The target is a carrier domain-containing protein from Streptomycetaceae, possibly a single domain of it: MSPVQSILRSALTAKFEVPGSAIVPEASLESLGLDSLSLAELALILQEELGVKVEEHETAGSTTVGELSRVLLAKCATATAGAQ

The starting design is a 73-residue minibinder: SLNDDEKRAARKQIEVYKKIKKMAENRLDYLKKKLKNSKDDDEKKYLKRKIRRVEELIERLEELIEELREELA

The target site has a nonpolar patch of helical residues, Leu37, Ala40 and Leu44. Around it lie acidic Glu17, Asp35, Glu41, Glu48 and Glu56, basic Lys15 and Lys53, and polar Ser36 and Gln47. Two binder helices face this surface. All structures here are modeled, so every effect on binding is a prediction rather than a measurement. Each trial mutates the baseline, the best binder so far.

Trial 1. Binder Arg27 pairs with target Asp35 and touches Leu37, Arg53 hydrogen-bonds to the target's Lys15 backbone, and Arg60 pairs with target Glu48. What do R27S, R53E and R60N do?

Prediction: Predicted binding is greatly reduced. The binder shifts, Ser27 bonds to the target's Glu56 backbone, and the other two positions lose steady contact. Removing so much positive charge probably suits this acidic site poorly.

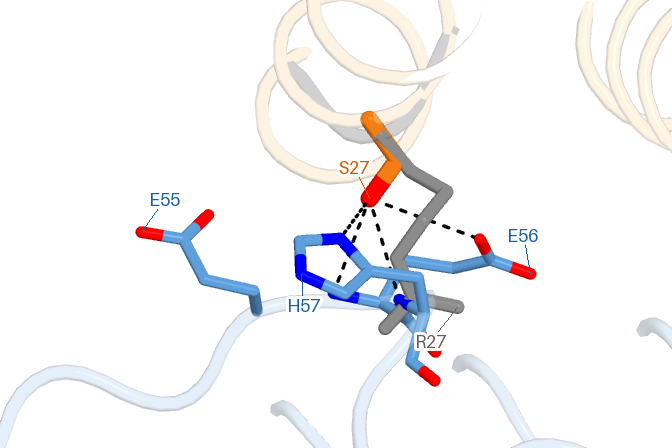
R27S near target Glu55, Glu56 and His57, with the old binder overlaid on the new pose (old side chain gray, new orange, target blue). In every panel, a dashed line is a polar contact in that particular model; some don't hold up in repeat predictions, and the text doesn't count them.

Trial 2. What if R60H alone replaces the helix 2 arginine that pairs with target Glu48?

Prediction: Predicted binding is improved, and this becomes the baseline. His60 hydrogen-bonds to target Glu48 and rests against it. Binder Tyr17 gains a bond to target Gln47, and binder Leu64 replaces Leu61 against target Leu44. A compact polar ring may let the helices settle better.

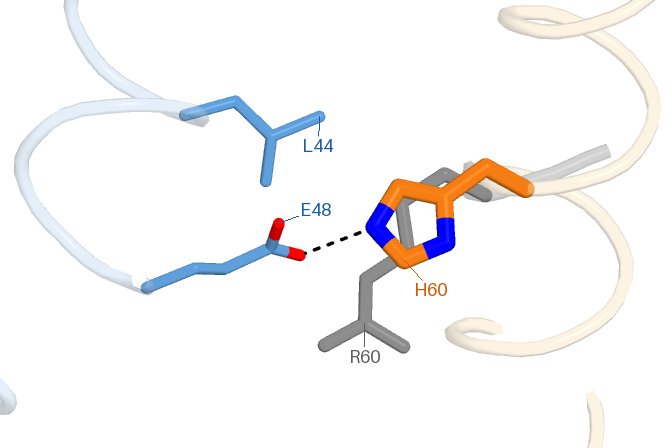
R60H beside target Leu44 and Glu48.

Trial 3. Binder Asp4 has no lasting contact, Tyr17 bonds to target Gln47, and Arg53 engages target Glu41 and the Lys15 backbone. How do D4P, Y17D and R53H fare?

Prediction: The variant scores above the baseline, and all three mutations carry forward. His53 lies against target Glu41 and hydrogen-bonds to it, Asp17 grazes target Leu44, and Pro4 stays off the interface. Binder Gln13 picks up target Gln47. The new histidine–glutamate pair may help, but no mutation is isolated.

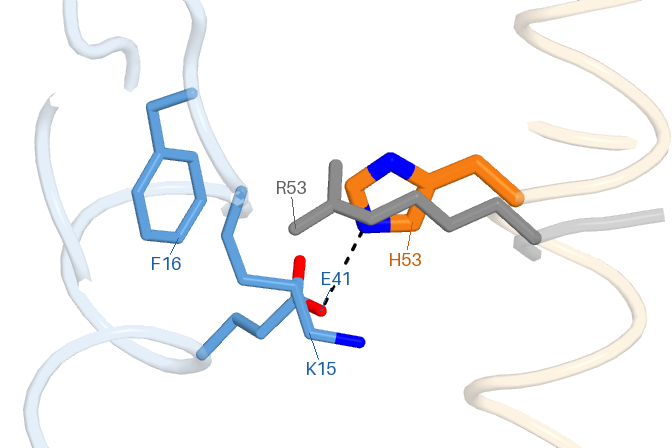
R53H beside target Lys15, Phe16 and Glu41.

Trial 4. Lys19, on binder helix 1, forms a salt bridge with target Glu56. What does K19R do?

Prediction: Predicted binding is essentially unchanged, so lysine stays. Arginine makes the same bridge, suggesting that either positive group serves.

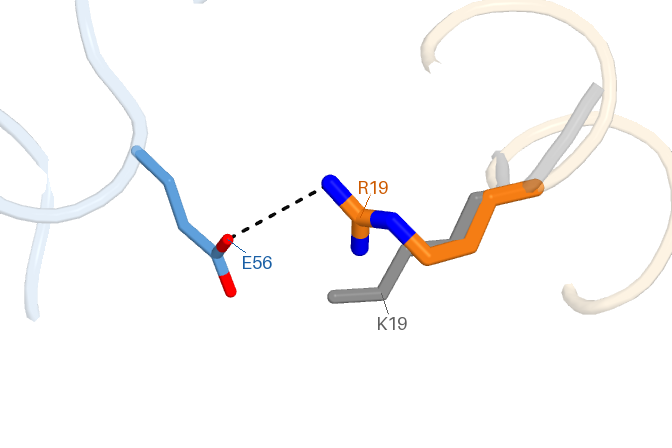
K19R beside target Glu56.

Trial 5. Binder Lys19 pairs with target Glu56, Leu57 touches target Leu37 and Glu41, and Leu64 touches target Leu44. What follows from K19N, L57F and L64T?

Prediction: The set is expected to hurt. Asn19 loses the bridge, Phe57 trades target Leu37 for Leu44, and Thr64 only brushes target Glu48. Binder Ile20 also reaches target Leu44. Lost charge pairing or rearranged packing could be responsible.

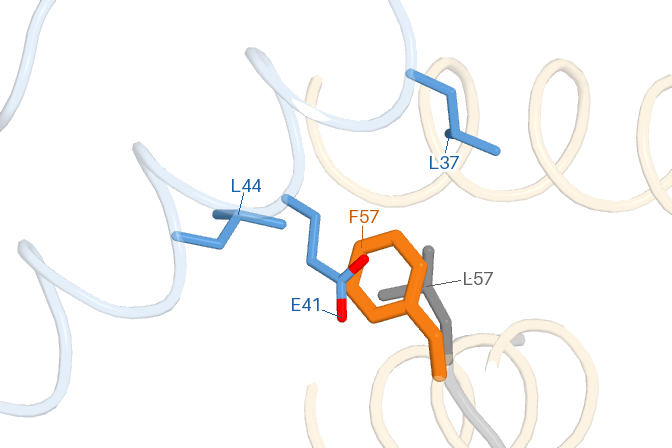
L57F beside target Leu37, Glu41 and Leu44.

Trial 6. Binder Lys19 and Lys50 pair with target Glu56 and Glu17 respectively, while Ile20 covers target Ala40. How do K19W, I20D and K50M compare?

Prediction: The variant scores far below the baseline. It has no reliable placement, so its contacts are unknown. Plausibly, it suffers from losing both positive charges and putting a carboxylate against a nonpolar patch.

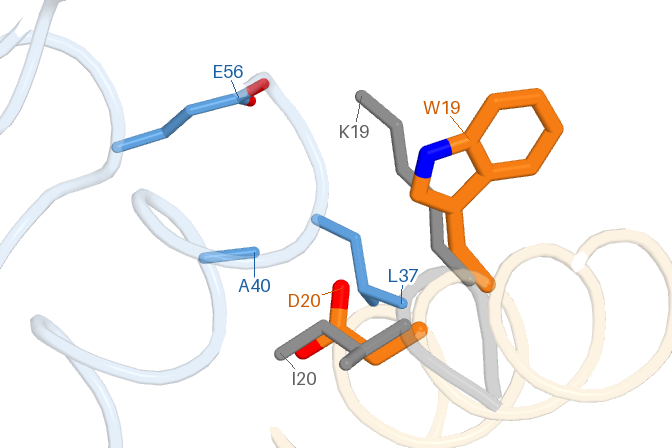
I20D and K19W overlaid on the baseline pose, near target Leu37, Ala40 and Glu56.

Trial 7. On binder helix 1, Val16 and Glu25 lack steady contacts, while Arg27 engages target Asp35 and Leu37. What about V16I, E25L and R27K?

Prediction: This design is superior by the score and becomes the baseline. Lys27 keeps arginine's contacts, Ile16 skims target Lys53, and Leu25 has no partner. Binder Lys50 loses its bridge to target Glu17. These contacts do not explain the gain.

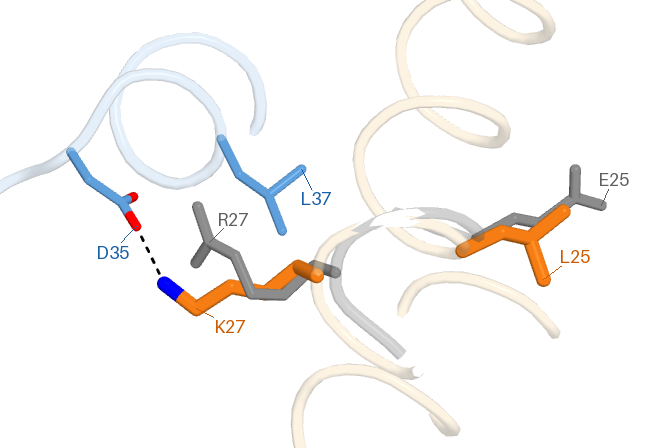
R27K and E25L, with target Asp35 and Leu37.

Trial 8. Binder Gln13 hydrogen-bonds to target Gln47 and Lys53. What is the effect of Q13E?

Prediction: The score is about level, and glutamine stays. Glu13 keeps the bond to target Gln47 and forms a salt bridge with Lys53. The cost of drawing a charge out of water may offset the attraction.

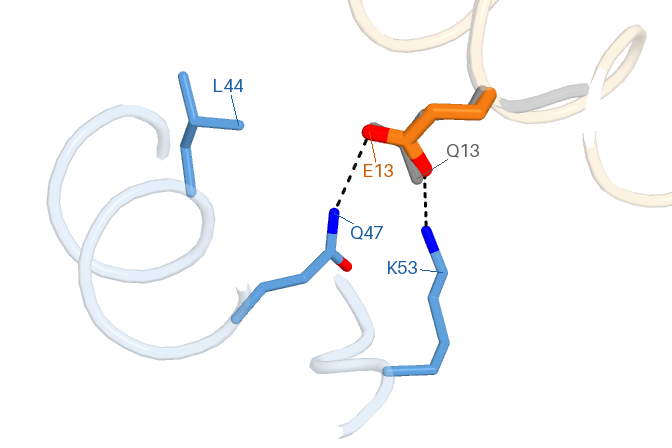
Q13E beside target Leu44, Gln47 and Lys53.

Trial 9. Leu64, on binder helix 2, leans on target Leu44. How does L64F fare?

Prediction: Predicted binding is sharply reduced. Phe64 lies against target Glu48 instead, and binder His60 loses its hold on that glutamate, although Ile20 gains target Leu44. The larger ring seems to displace a useful neighbor.

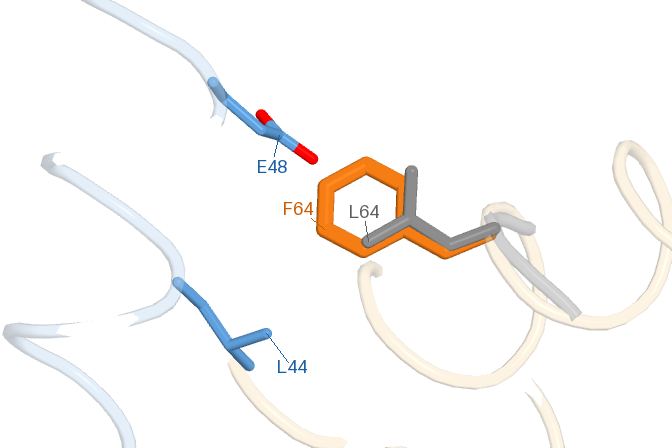
L64F beside target Leu44 and Glu48.

Trial 10. Binder Asp17 grazes target Leu44, Arg49 pairs with target Glu17, and Leu57 meets target Leu37 and Glu41. What do D17E, R49Y and L57V do?

Prediction: The design is far inferior by the score, with no dependable pose. Tyrosine cannot form the salt bridge and valine has less reach than leucine, so either could contribute.

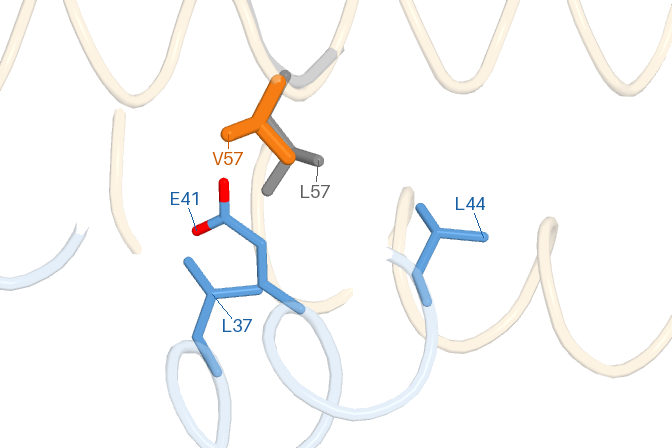
L57V overlaid on the baseline pose, near target Leu37, Glu41 and Leu44.

Trial 11. What if L57I alone changes the binder leucine lying against target Leu37 and Glu41?

Prediction: It is expected to hurt badly. Ile57 keeps both partners and binder Val54 gains target Leu37, so lost contacts are no explanation. Isoleucine branches nearer the backbone, which may suit the helix or the local fit less well.

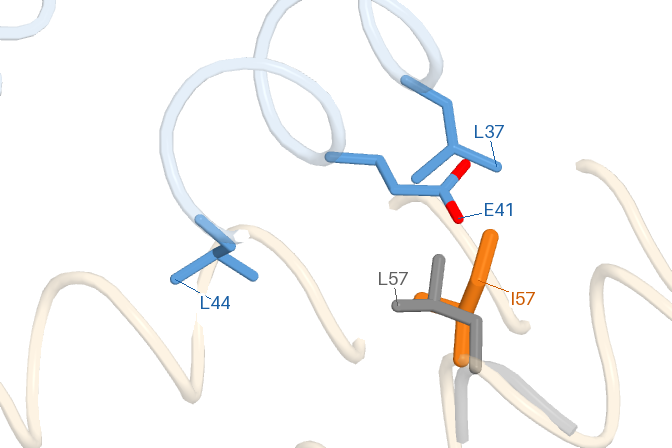
L57I beside target Leu37, Glu41 and Leu44.

Trial 12. Binder Leu31, Glu55 and Glu63 make no persistent target contact. What comes of L31N, E55Q and E63R?

Prediction: Predicted binding is about unchanged, and the baseline stands. The replacements also stay off the target, which probably explains the tolerance.

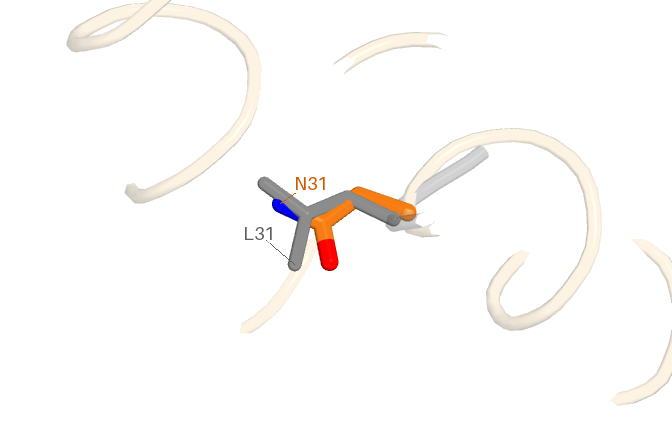
L31N, with no target residue close enough to draw.

Trial 13. Binder Asn3 is a loop residue without a partner, Asp17 grazes target Leu44, and His60 bonds to target Glu48. How do N3S, D17Y and H60R compare?

Prediction: They score below the baseline. Tyr17 rests on target Leu44 and Arg60 regains its salt bridge, but binder Gln13 loses target Gln47. This fits the earlier preference for His60, though the other mutations may contribute.

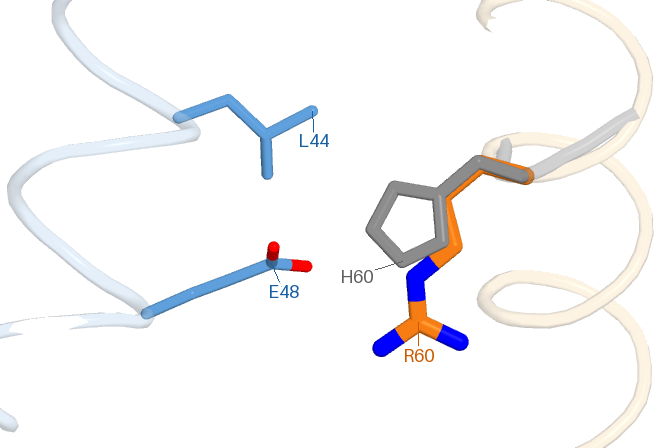
H60R beside target Leu44 and Glu48.

Trial 14. Binder Ile16 skims target Lys53, Ile20 covers target Ala40, and Arg49 pairs with target Glu17. What follows from I16D, I20Y and R49K?

Prediction: Predicted binding is greatly reduced, even though Asp16 forms a salt bridge with target Lys53 and the other contacts persist. The contacts leave the cause unclear, but tyrosine's bulk is a candidate.

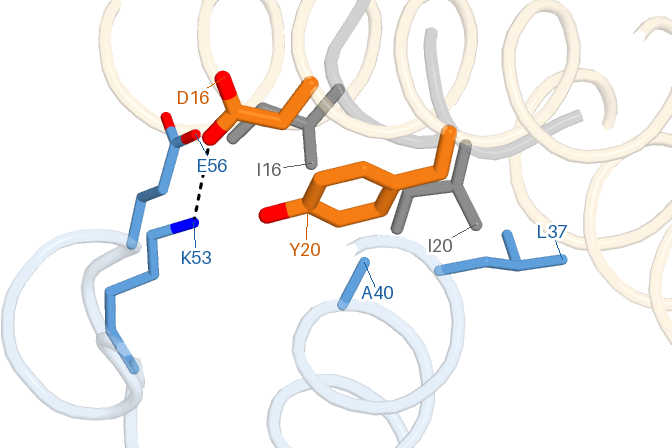
I20Y and I16D near target Leu37, Ala40, Lys53 and Glu56.

Trial 15. What does I20Y do by itself, opposite target Ala40?

Prediction: It is inferior by the score, although Tyr20 touches both target Ala40 and Leu44. The space probably suits a smaller aliphatic group. The drop is milder than in trial 14, suggesting that I16D, R49K or both added a cost there.

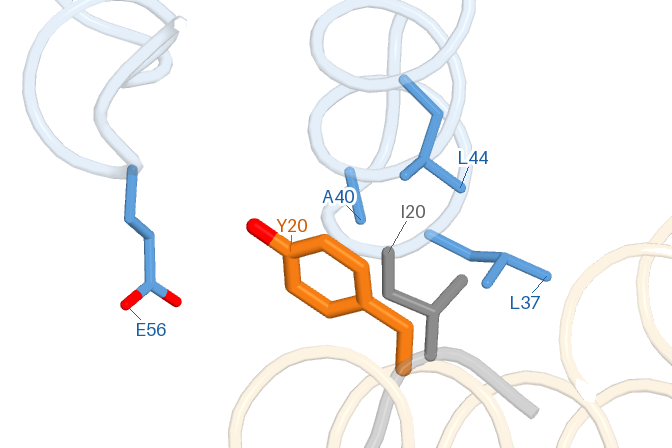
I20Y near target Leu37, Ala40, Leu44 and Glu56.

Trial 16. Binder Gln13 bonds to target Gln47 and Lys53, Arg49 pairs with target Glu17, and Leu61 brushes target Leu44. What about Q13H, R49H and L61N?

Prediction: The variant scores far below the baseline and cannot be placed with confidence. Weaker charge pairing or a polar group beside target Leu44 might be responsible, but the effects cannot be separated.

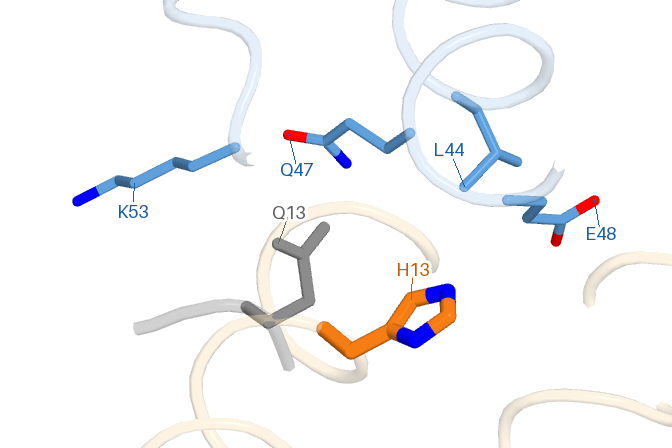
Q13H overlaid on the baseline pose, near target Leu44, Gln47, Glu48 and Lys53.

The best design comes from trial 7 and carries D4P, V16I, Y17D, E25L, R27K, R53H and R60H. It scores far above the start and has a confidently predicted interface: SLNPDEKRAARKQIEIDKKIKKMALNKLDYLKKKLKNSKDDDEKKYLKRKIRHVEELIEHLEELIEELREELA

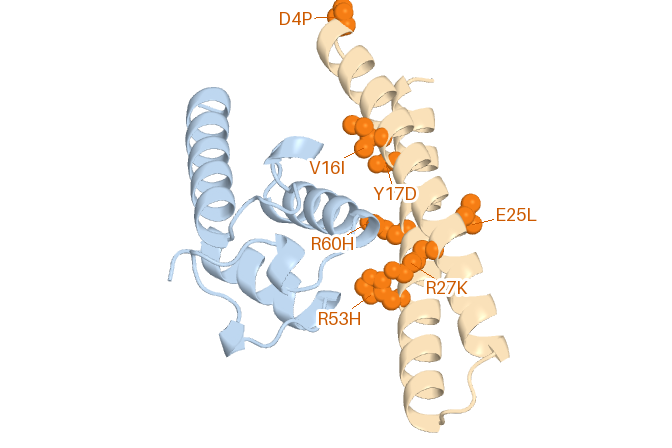
The final complex, with the target pale blue, the binder pale orange and the mutated side chains as orange spheres.

The predictions favor an aliphatic center, with binder Ile20, Met23, Ala24, Leu57 and Leu64 covering target Leu37, Ala40 and Leu44. Shape appears to matter, since tyrosine at 20, isoleucine at 57 and phenylalanine at 64 are each expected to hurt.

Around that center, they favor binder His60 against target Glu48 and, less certainly, His53 against target Glu41. Positive side chains at binder positions 19, 27 and 49 meet target Glu56, Asp35 and Glu17 respectively, while glutamine or glutamate at 13 serves target Gln47 and Lys53. The models argue against stripping several positive charges, crowding the center with aromatic rings, or assuming that an extra contact means a better design.